# Designing a nanobody against TusB, round by round

The target is the sulfurtransferase complex subunit TusB from Oceanospirillales.

Target sequence: MTTLHTINKPSQSSPALSYAQSALLPGDTLLFIEDGVFSLIENSQSCDIIKTLHDQHAITALLPDVRARGLNNRLPEWVTLVDYDRFVELTETHAKTLSWT

Starting nanobody, numbered sequentially rather than by an antibody scheme: QVQLQESGGGLVQPGGSLRLSCAASGFTFKYYAMSWVRQAPGEGREWVSGISSVDGRTDYADSVKGRFTIARDNVKNTLYLLMDSLKSDDTAVYYCAKIAGNNDNPRSGLFDSWGQGTQVTVSS

In silico complex, binder last:
Amino acid sequence: MTTLHTINKPSQSSPALSYAQSALLPGDTLLFIEDGVFSLIENSQSCDIIKTLHDQHAITALLPDVRARGLNNRLPEWVTLVDYDRFVELTETHAKTLSWT
Amino acid sequence: QVQLQESGGGLVQPGGSLRLSCAASGFTFKYYAMSWVRQAPGEGREWVSGISSVDGRTDYADSVKGRFTIARDNVKNTLYLLMDSLKSDDTAVYYCAKIAGNNDNPRSGLFDSWGQGTQVTVSS
Repeated sequence: MTTLHTINKPSQSSPALSYAQSALLPGDTLLFIEDGVFSLIENSQSCDIIKTLHDQHAITALLPDVRARGLNNRLPEWVTLVDYDRFVELTETHAKTLSWT
Repeated sequence: QVQLQESGGGLVQPGGSLRLSCAASGFTFKYYAMSWVRQAPGEGREWVSGISSVDGRTDYADSVKGRFTIARDNVKNTLYLLMDSLKSDDTAVYYCAKIAGNNDNPRSGLFDSWGQGTQVTVSS
């Protein structure tokens, strides 16, 4: 069974991504929410680190949070956007959800 | 260029089955939610089914639920629709569609690409 990891802080201001990364297991999904979506800006240092993970893990971002921050055209293609309904469904299809702050 | 090529349509009797295929190229198929949409003669397009990219979550219109199965093969870049217990009301051109905006919601009605369609005719 798999874990959904939510990250709500950018790597510049929190070790949340580092902690989540150390806990990742095969099939786990990363979901960036709130200010955490800033870590996904294309060509950033944090985005380059996250890019090494997307072959093994789905990398997702909450669409309302991306939109609210004006980032719609600044994220790489391999970041999949999920709305609130899909967020709820992901918590149902993963065995557990861990929040990293 | 995004290309979507449907196949597998045909003439079938009520109660019969068909499997539709959609070969995808020109984009990274596995990153996008995909959908089947149909259009009966003289009518607007009707969303039939969708499948997410993240976890393979599927959803169906009430009119086809329990009879149709959507599936995807990310290795072959192919979307499928298995249609069972076909009725005359299922007669339509079936389109494979790419959901717009990198949005992973299988129920999204916004599409940025679709194919030329494949005809399904259920005749009694």

None of these binders has been made or tested, so every structure and outcome here is a computed prediction.

## Round 1: p.Asn103Tyr

Asn103, in the binder's CDR3 loop, only grazes target Leu81 and Asp83. What happens when it becomes a larger, aromatic tyrosine?

Result: The mutation is predicted to improve binding and enters the baseline, the best design so far. Tyr103 rests against target Leu63, so the ring probably reaches hydrophobic surface that asparagine cannot. Elsewhere, binder Lys30 gains a salt bridge to target Asp55, while binder Asn105 loses its hydrogen bond to target Asp83.

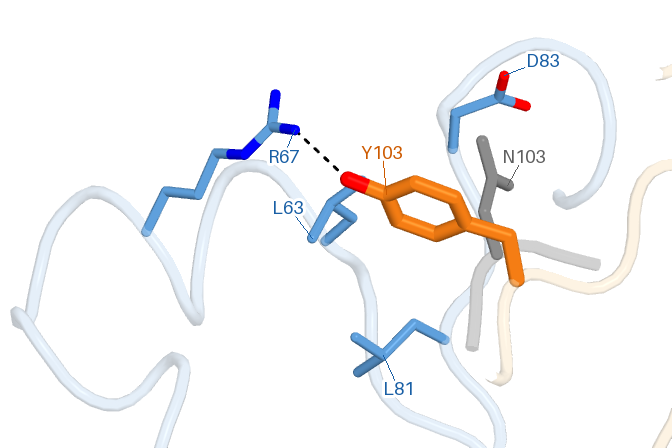
Close-up of p.Asn103Tyr, with the old side chain gray, the new one orange, and target Leu63, Arg67, Leu81 and Asp83 blue. In every panel, a dashed line is a polar contact in that particular model; the description keeps to bonds found in a majority of the models.

## Round 2: p.Asn102Val

Binder Asn102, in CDR3, hydrogen-bonds to the backbone of target Val79 and pairs backbone to backbone with target Leu81. How does a nonpolar valine fare here?

Result: Predicted binding is much weaker, and Asn102 stays. Val102 keeps the backbone pairing and leans on Leu81, but its side chain cannot bond to Val79. Binder Lys30 and Tyr32 also lose contacts. The exposed edge of this target strand seems to need a polar partner.

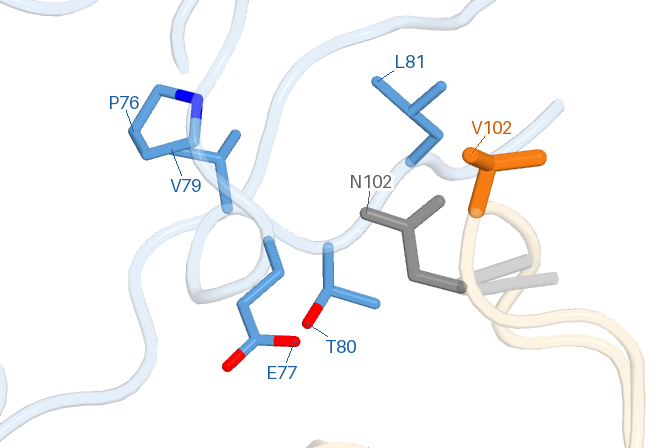
The p.Asn102Val site beside target Glu77, Val79, Thr80 and Leu81.

## Round 3: p.Ser52Tyr + p.Val54Thr

In the binder's CDR2, Ser52 hydrogen-bonds to target Arg86, and Val54 nestles against target Thr60, Thr80 and Leu90. What follows from enlarging the first and making the second polar?

Result: The pair ranks lower and is dropped. Tyr52 lies against Arg86 without the hydrogen bond, Thr54 only skims the valine's patch, and the backbone of binder Asp104 loses its bond to Arg86. Looser packing, poorer bonding around the arginine or both could be responsible.

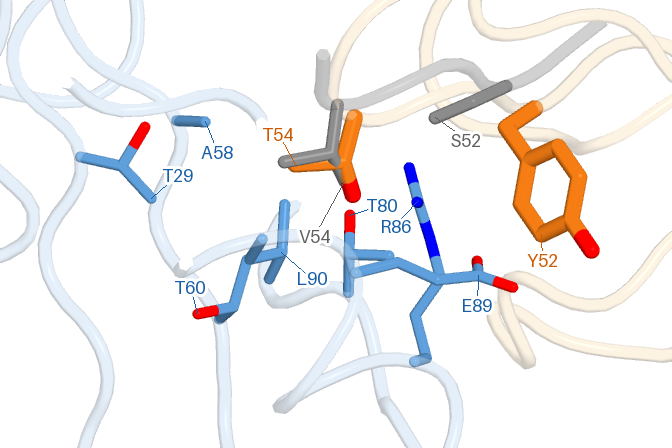
View of p.Ser52Tyr + p.Val54Thr with target Thr60, Thr80, Arg86 and Leu90.

## Round 4: p.Tyr31Arg + p.Val54Tyr

Binder Tyr31, in CDR1, hydrogen-bonds to target His54 and lies against target Glu77 and Trp78. Binder Val54 covers target Thr60, Thr80 and Leu90. What if one position trades its ring for a charge while the other gains a ring?

Result: The calculation strongly disfavors the pair, so the baseline stands. The variant cannot be placed reliably on the target, leaving its contacts unknown. Lost aromatic packing at position 31 and crowding at 54 are both plausible causes.

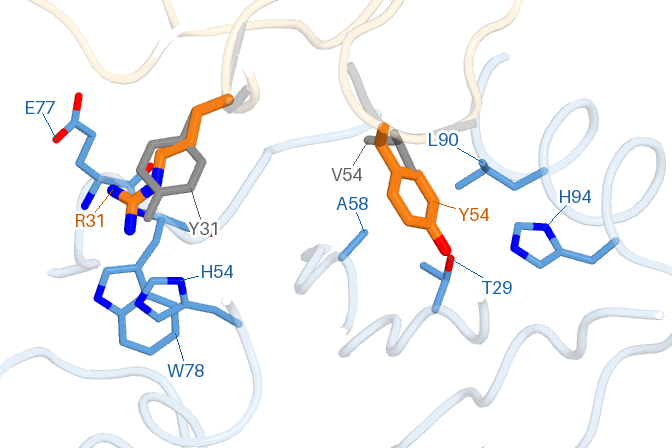
The p.Tyr31Arg + p.Val54Tyr variant laid onto the baseline's pose, near target His54, Glu77, Trp78 and Leu90.

## Round 5: p.Val54Phe + p.Pro106Glu

Binder Val54 still sits on target Thr60, Thr80 and Leu90, while Pro106 in CDR3 just brushes target Arg86. How do a hydrophobic ring and an acid compare with them?

Result: This variant ranks far lower and is discarded. Phe54 covers the same patch plus target Ala58, but Glu106 finds no lasting partner, and the bond from binder Ser52 to Arg86 is among the contacts lost. The ring may displace CDR2, or removing proline may loosen CDR3.

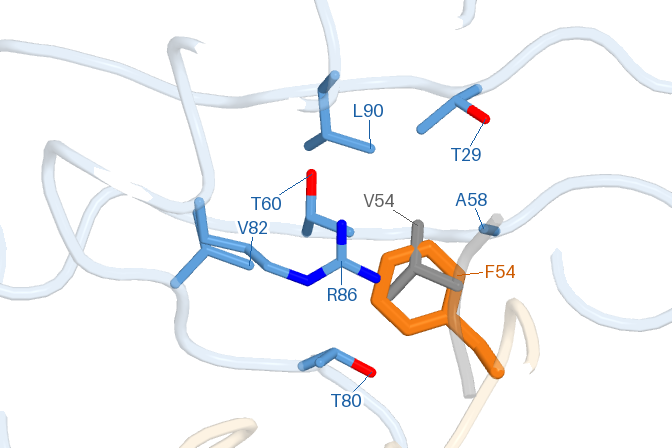
The p.Val54Phe site among target Ala58, Thr60, Thr80 and Leu90.

## Round 6: p.Arg57Tyr + p.Gly109Glu

Binder Arg57, in CDR2, forms a salt bridge with target Glu89 and lies near the positive target Arg86. Gly109, in CDR3, has no regular target contact. What does shifting both toward a more negative charge do?

Result: Predicted binding is stronger, and both mutations join the baseline. Tyr57 rests on Glu89 and hydrogen-bonds to it, while binder Arg107 now supplies a salt bridge to that glutamate. Relief of repulsion near Arg86 is a likely reason, although Glu109 might contribute without touching the target.

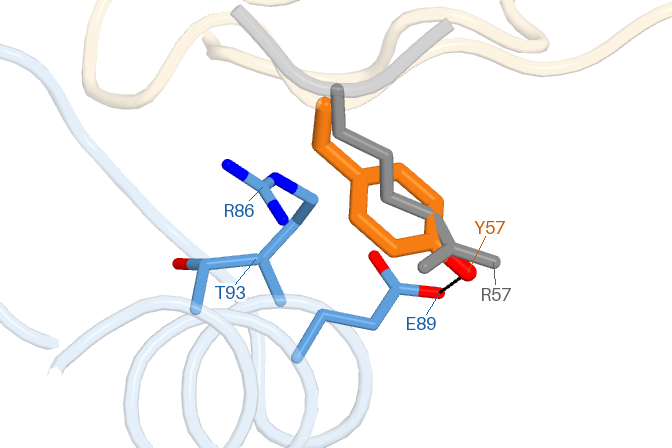
Close-up of p.Arg57Tyr with target Arg86, Glu89 and Thr93.

## Round 7: p.Asp55Leu + p.Tyr57Arg

The binder's own Asp55, in CDR2, meets a target helix through a salt bridge to Arg86, a hydrogen bond to Thr93 and contact with Leu90. Binder Tyr57 bonds to target Glu89. How does leucine fare alongside a restored arginine?

Result: The pair is predicted to impair binding severely and is not kept. No dependable bound arrangement emerges. Removing an acid while adding a base probably makes this loop a poor match for Arg86.

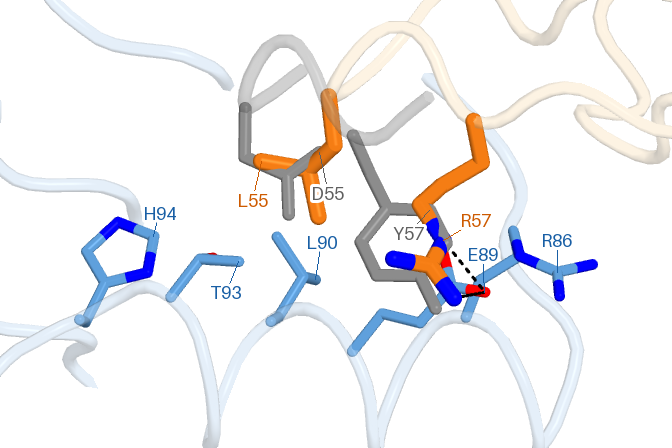
View of p.Asp55Leu + p.Tyr57Arg with target Arg86, Glu89, Leu90 and Thr93.

## Round 8: p.Ile99Val

Binder Ile99, in CDR3, makes no consistent contact with the target. Does shortening it by one carbon matter?

Result: Predicted binding is essentially unchanged, and the baseline retains Ile99. Valine likewise stays clear of the target, and as another branched hydrophobic residue it presumably supports the loop in a similar way.

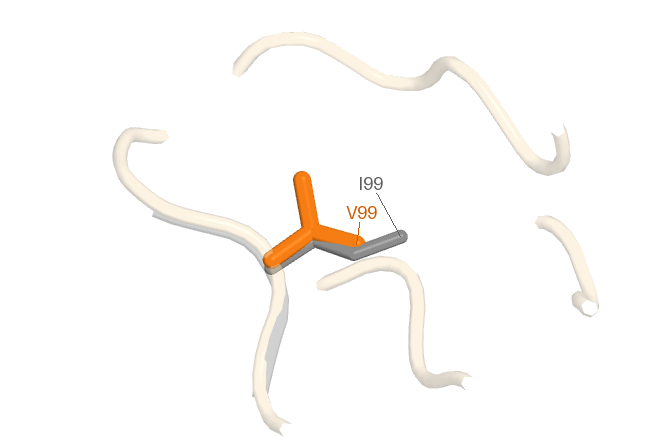
The p.Ile99Val site, with no target residue near enough to draw.

## Round 9: p.Lys30Arg + p.Asp55Gly

Binder Lys30, in CDR1, forms a salt bridge with target Asp55 and bonds to its backbone. The binder's Asp55 engages target Arg86, Leu90 and Thr93. What comes of swapping the base and removing the acidic side chain?

Result: The variant is strongly disfavored and set aside. Arg30 preserves the salt bridge and bonds to the backbone of target His54. Gly55 hardly reaches the helix, and binder Arg107 loses its bridge to target Glu89. The contacts suggest glycine is the costlier mutation, though this round does not separate them.

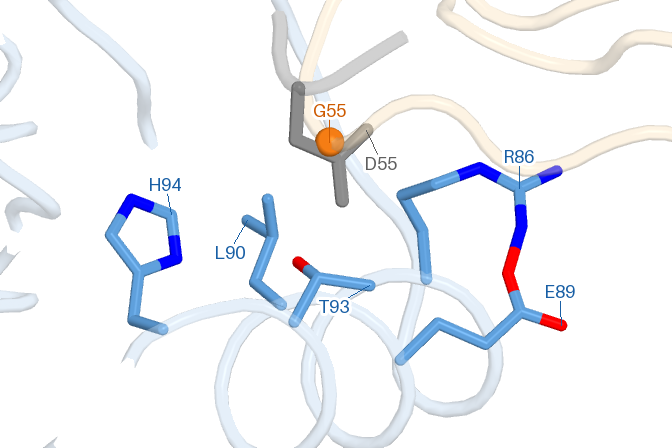
Binder p.Asp55Gly opposite target Arg86, Glu89, Leu90 and Thr93.

## Round 10: p.Asp55Gln

Binder Asp55 pairs its charge with target Arg86, touches target Leu90 and hydrogen-bonds to target Thr93. What happens with glutamine, which is polar but longer and neutral?

Result: Predicted binding is far weaker, so the aspartate remains. Gln55 still bonds to Thr93 and reaches target His94, but the bridge to Arg86 is gone, as are those made by binder Lys30 and Arg107. Hydrogen bonding alone apparently cannot replace a short, negatively charged side chain.

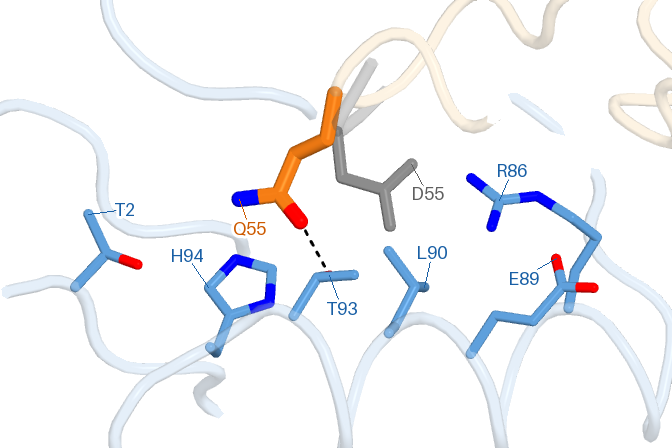
Binder p.Asp55Gln with target Arg86, Leu90, Thr93 and His94.

## Round 11: p.Tyr32Lys + p.Leu110Glu

Binder Tyr32, in CDR1, touches and hydrogen-bonds to Glu77 in a target loop. Leu110, in CDR3, has no stable target contact. How does the design respond when both become charged?

Result: It ranks higher and becomes the baseline, although neither new residue holds a target contact. Binder Tyr57 now touches target Thr93, binder Asn102 bonds to the Glu77 backbone, and binder Asn105 regains target Asp83. Binder Val54 and Asp104 ease away from target Thr80. The effect may be indirect, as the contacts do not clearly explain it.

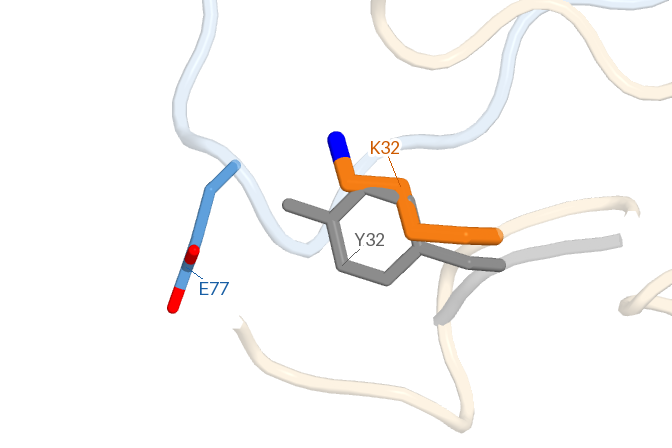
The p.Tyr32Lys site and target Glu77.

## Round 12: p.Asn105Ser + p.Arg107Ser

In the binder's CDR3, Asn105 bonds to target Asp83 and leans on target Arg86, while Arg107 bridges to target Glu89. What do small serines do in their place?

Result: The pair is predicted to impair binding, and the baseline holds. Ser105 scarcely meets Arg86, and Ser107 has no lasting partner. Serine is probably too short to reach either acid, and it lacks arginine's charge.

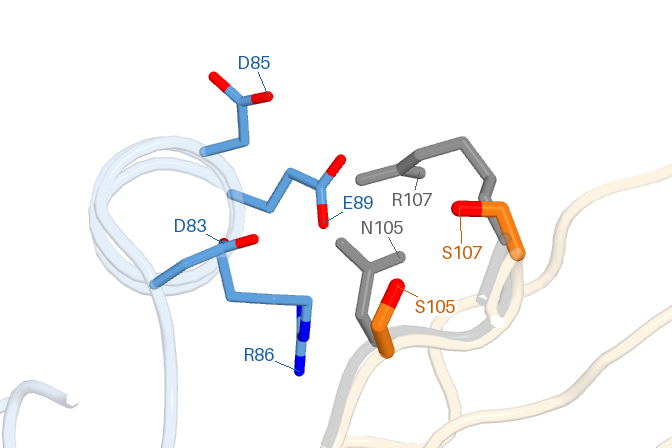
View of p.Asn105Ser + p.Arg107Ser with target Asp83, Asp85, Arg86 and Glu89.

## Round 13: p.Tyr57Arg + p.Asn105Tyr

Binder Tyr57 lies across target Glu89 and Thr93, and binder Asn105 contacts target Asp83 and Arg86. What if arginine returns to position 57 while a ring goes to 105?

Result: The variant ranks much lower and is not adopted. Arg57 bridges to Glu89 but again sits near the like-charged Arg86, and binder Arg107 loses its own bridge. Tyr105 makes no sustained contact, and binder Tyr103 lets go of Asp83. Charge repulsion would fit round 6, but the losses around Asp83 may matter too.

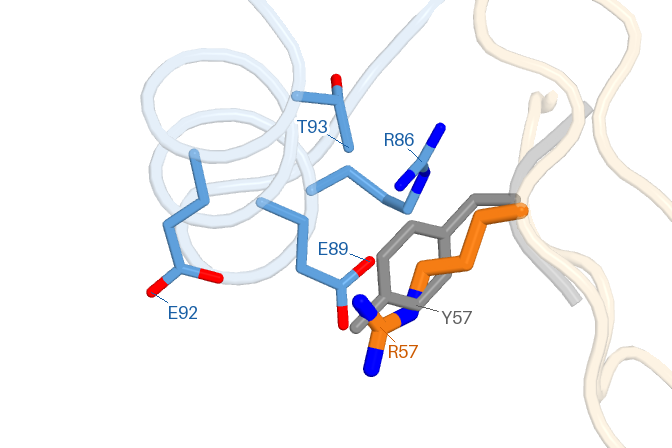
Close-up of p.Tyr57Arg with target Arg86, Glu89, Glu92 and Thr93.

## Round 14: p.Asp55Gly

Binder Asp55 still engages target Arg86, Leu90 and Thr93. What does glycine do here with no accompanying mutation?

Result: Predicted binding falls sharply, and Asp55 stays. Gly55 makes only glancing contact with Arg86, and binder Ser52 and Asn105 also lose their hold on that arginine. Glycine alone is thus enough for a large predicted loss, perhaps because the aspartate also positions Arg86 for neighboring binder residues.

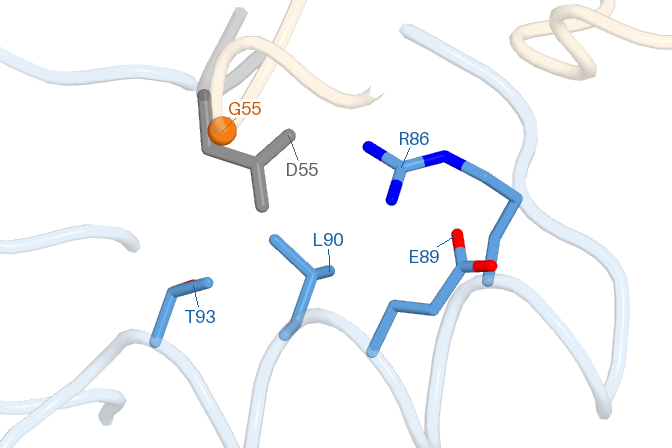
Binder p.Asp55Gly beside target Arg86, Glu89, Leu90 and Thr93.

## Round 15: p.Ser52Gln + p.Asp104Arg

Binder Ser52 hydrogen-bonds to target Arg86. Asp104, in CDR3, holds the same arginine through a salt bridge and a backbone hydrogen bond, and also pairs with the backbone of target Leu81. What follows from lengthening the serine and reversing the aspartate's charge?

Result: The calculation heavily disfavors the pair, which is dropped, and gives no trustworthy picture of the complex. A positive charge facing Arg86 is a likely problem, and glutamine may add crowding.

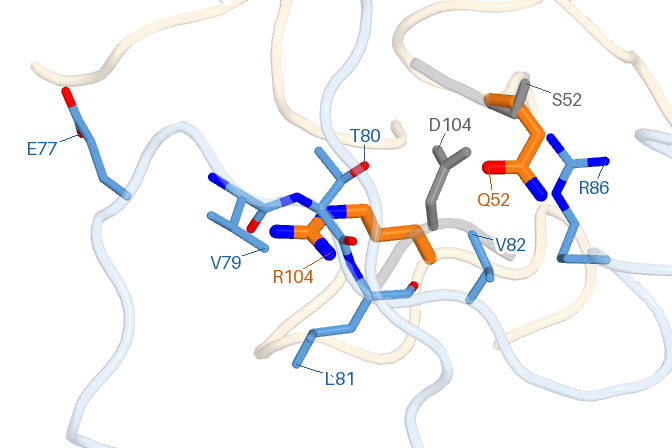
The p.Ser52Gln + p.Asp104Arg variant laid onto the baseline's pose, near target Thr80, Leu81 and Arg86.

## Round 16: p.Arg107Lys

Binder Arg107 forms a salt bridge with target Glu89. How does lysine, with the same charge, compare?

Result: Predicted binding is weaker, so arginine is retained. Lys107 makes no persistent target contact, and nearby binder Asn105 loses target Asp83 and Arg86. Arginine's longer reach and broad, flat charged group seem to matter beyond charge alone.

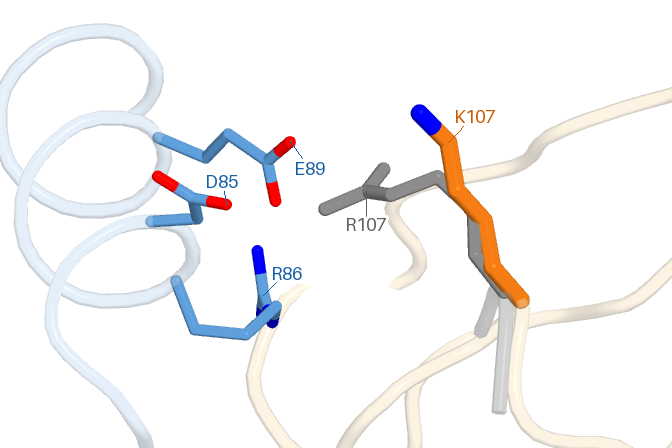
The p.Arg107Lys site with target Asp85, Arg86 and Glu89.

## Round 17: p.Asp104Val

Binder Asp104 bonds through its backbone to target Leu81 and Arg86, and through its charge to Arg86. What happens when its side chain becomes nonpolar?

Result: The variant ranks far lower, with no reliable placement on the target, and the baseline is unchanged. Valine could in principle keep the backbone bonds, so the missing salt bridge is the likelier cause, although its branched shape might also distort the loop.

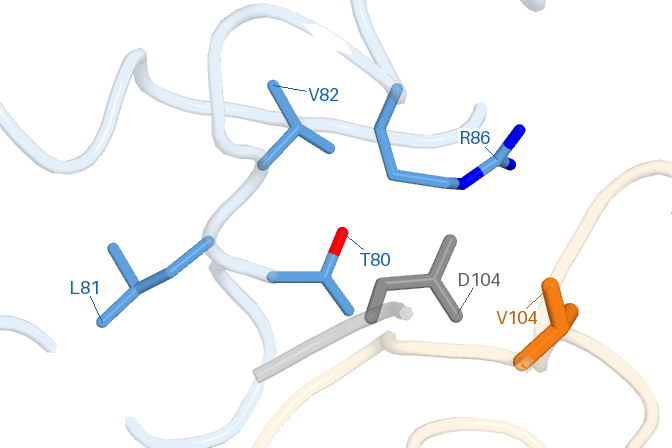
The p.Asp104Val variant laid onto the baseline's pose, near target Thr80, Leu81, Val82 and Arg86.

## The final design and what TusB wants

The best design is the baseline from round 11, carrying p.Tyr32Lys + p.Arg57Tyr + p.Asn103Tyr + p.Gly109Glu + p.Leu110Glu. It ranks far above the starting nanobody, and its interface is predicted with confidence.

Final sequence: QVQLQESGGGLVQPGGSLRLSCAASGFTFKYKAMSWVRQAPGEGREWVSGISSVDGYTDYADSVKGRFTIARDNVKNTLYLLMDSLKSDDTAVYYCAKIAGNYDNPRSEEFDSWGQGTQVTVSS

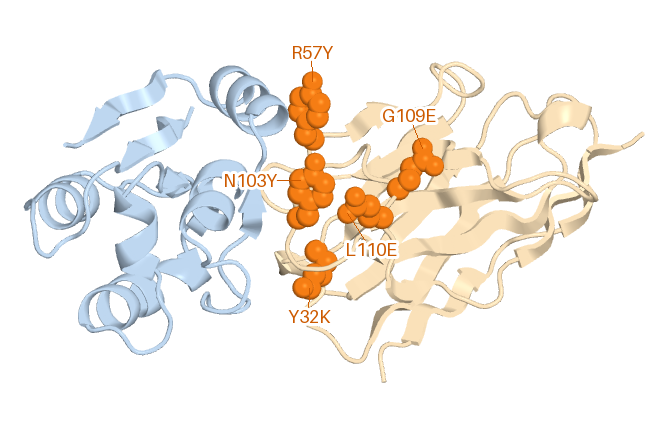
The whole final complex, with the target pale blue, the binder pale orange and side chains that differ from the start as orange spheres.

The predictions favor a binder organized around target Arg86, with aspartates at binder positions 55 and 104 supplying salt bridges and a small serine at 52 adding a hydrogen bond. On the same helix, target Glu89 is best served by a neutral tyrosine at binder position 57 and an arginine at 107.

Along the target strand and its flanking loops, the favored design pairs the backbones of binder Asn102 and Asp104 with target Leu81. Binder Asn102 also bonds to the backbone of target Glu77 and Val79, and binder Asn105 to target Asp83. Packing comes from binder Tyr103 on target Leu63, compact binder Val54 on target Thr60 and Leu90, and binder Tyr31 on target Trp78. Binder Thr28 and Lys30 add polar contacts with target Glu77 and Asp55, respectively.

The predictions disfavor removing either acid that faces Arg86, putting a nonpolar valine at binder position 102, or shortening binder Arg107 even to lysine. They also argue against arginine at binder position 57 and against replacing binder Tyr31, Ser52, Val54 or Asn105, though that evidence comes only from paired mutations.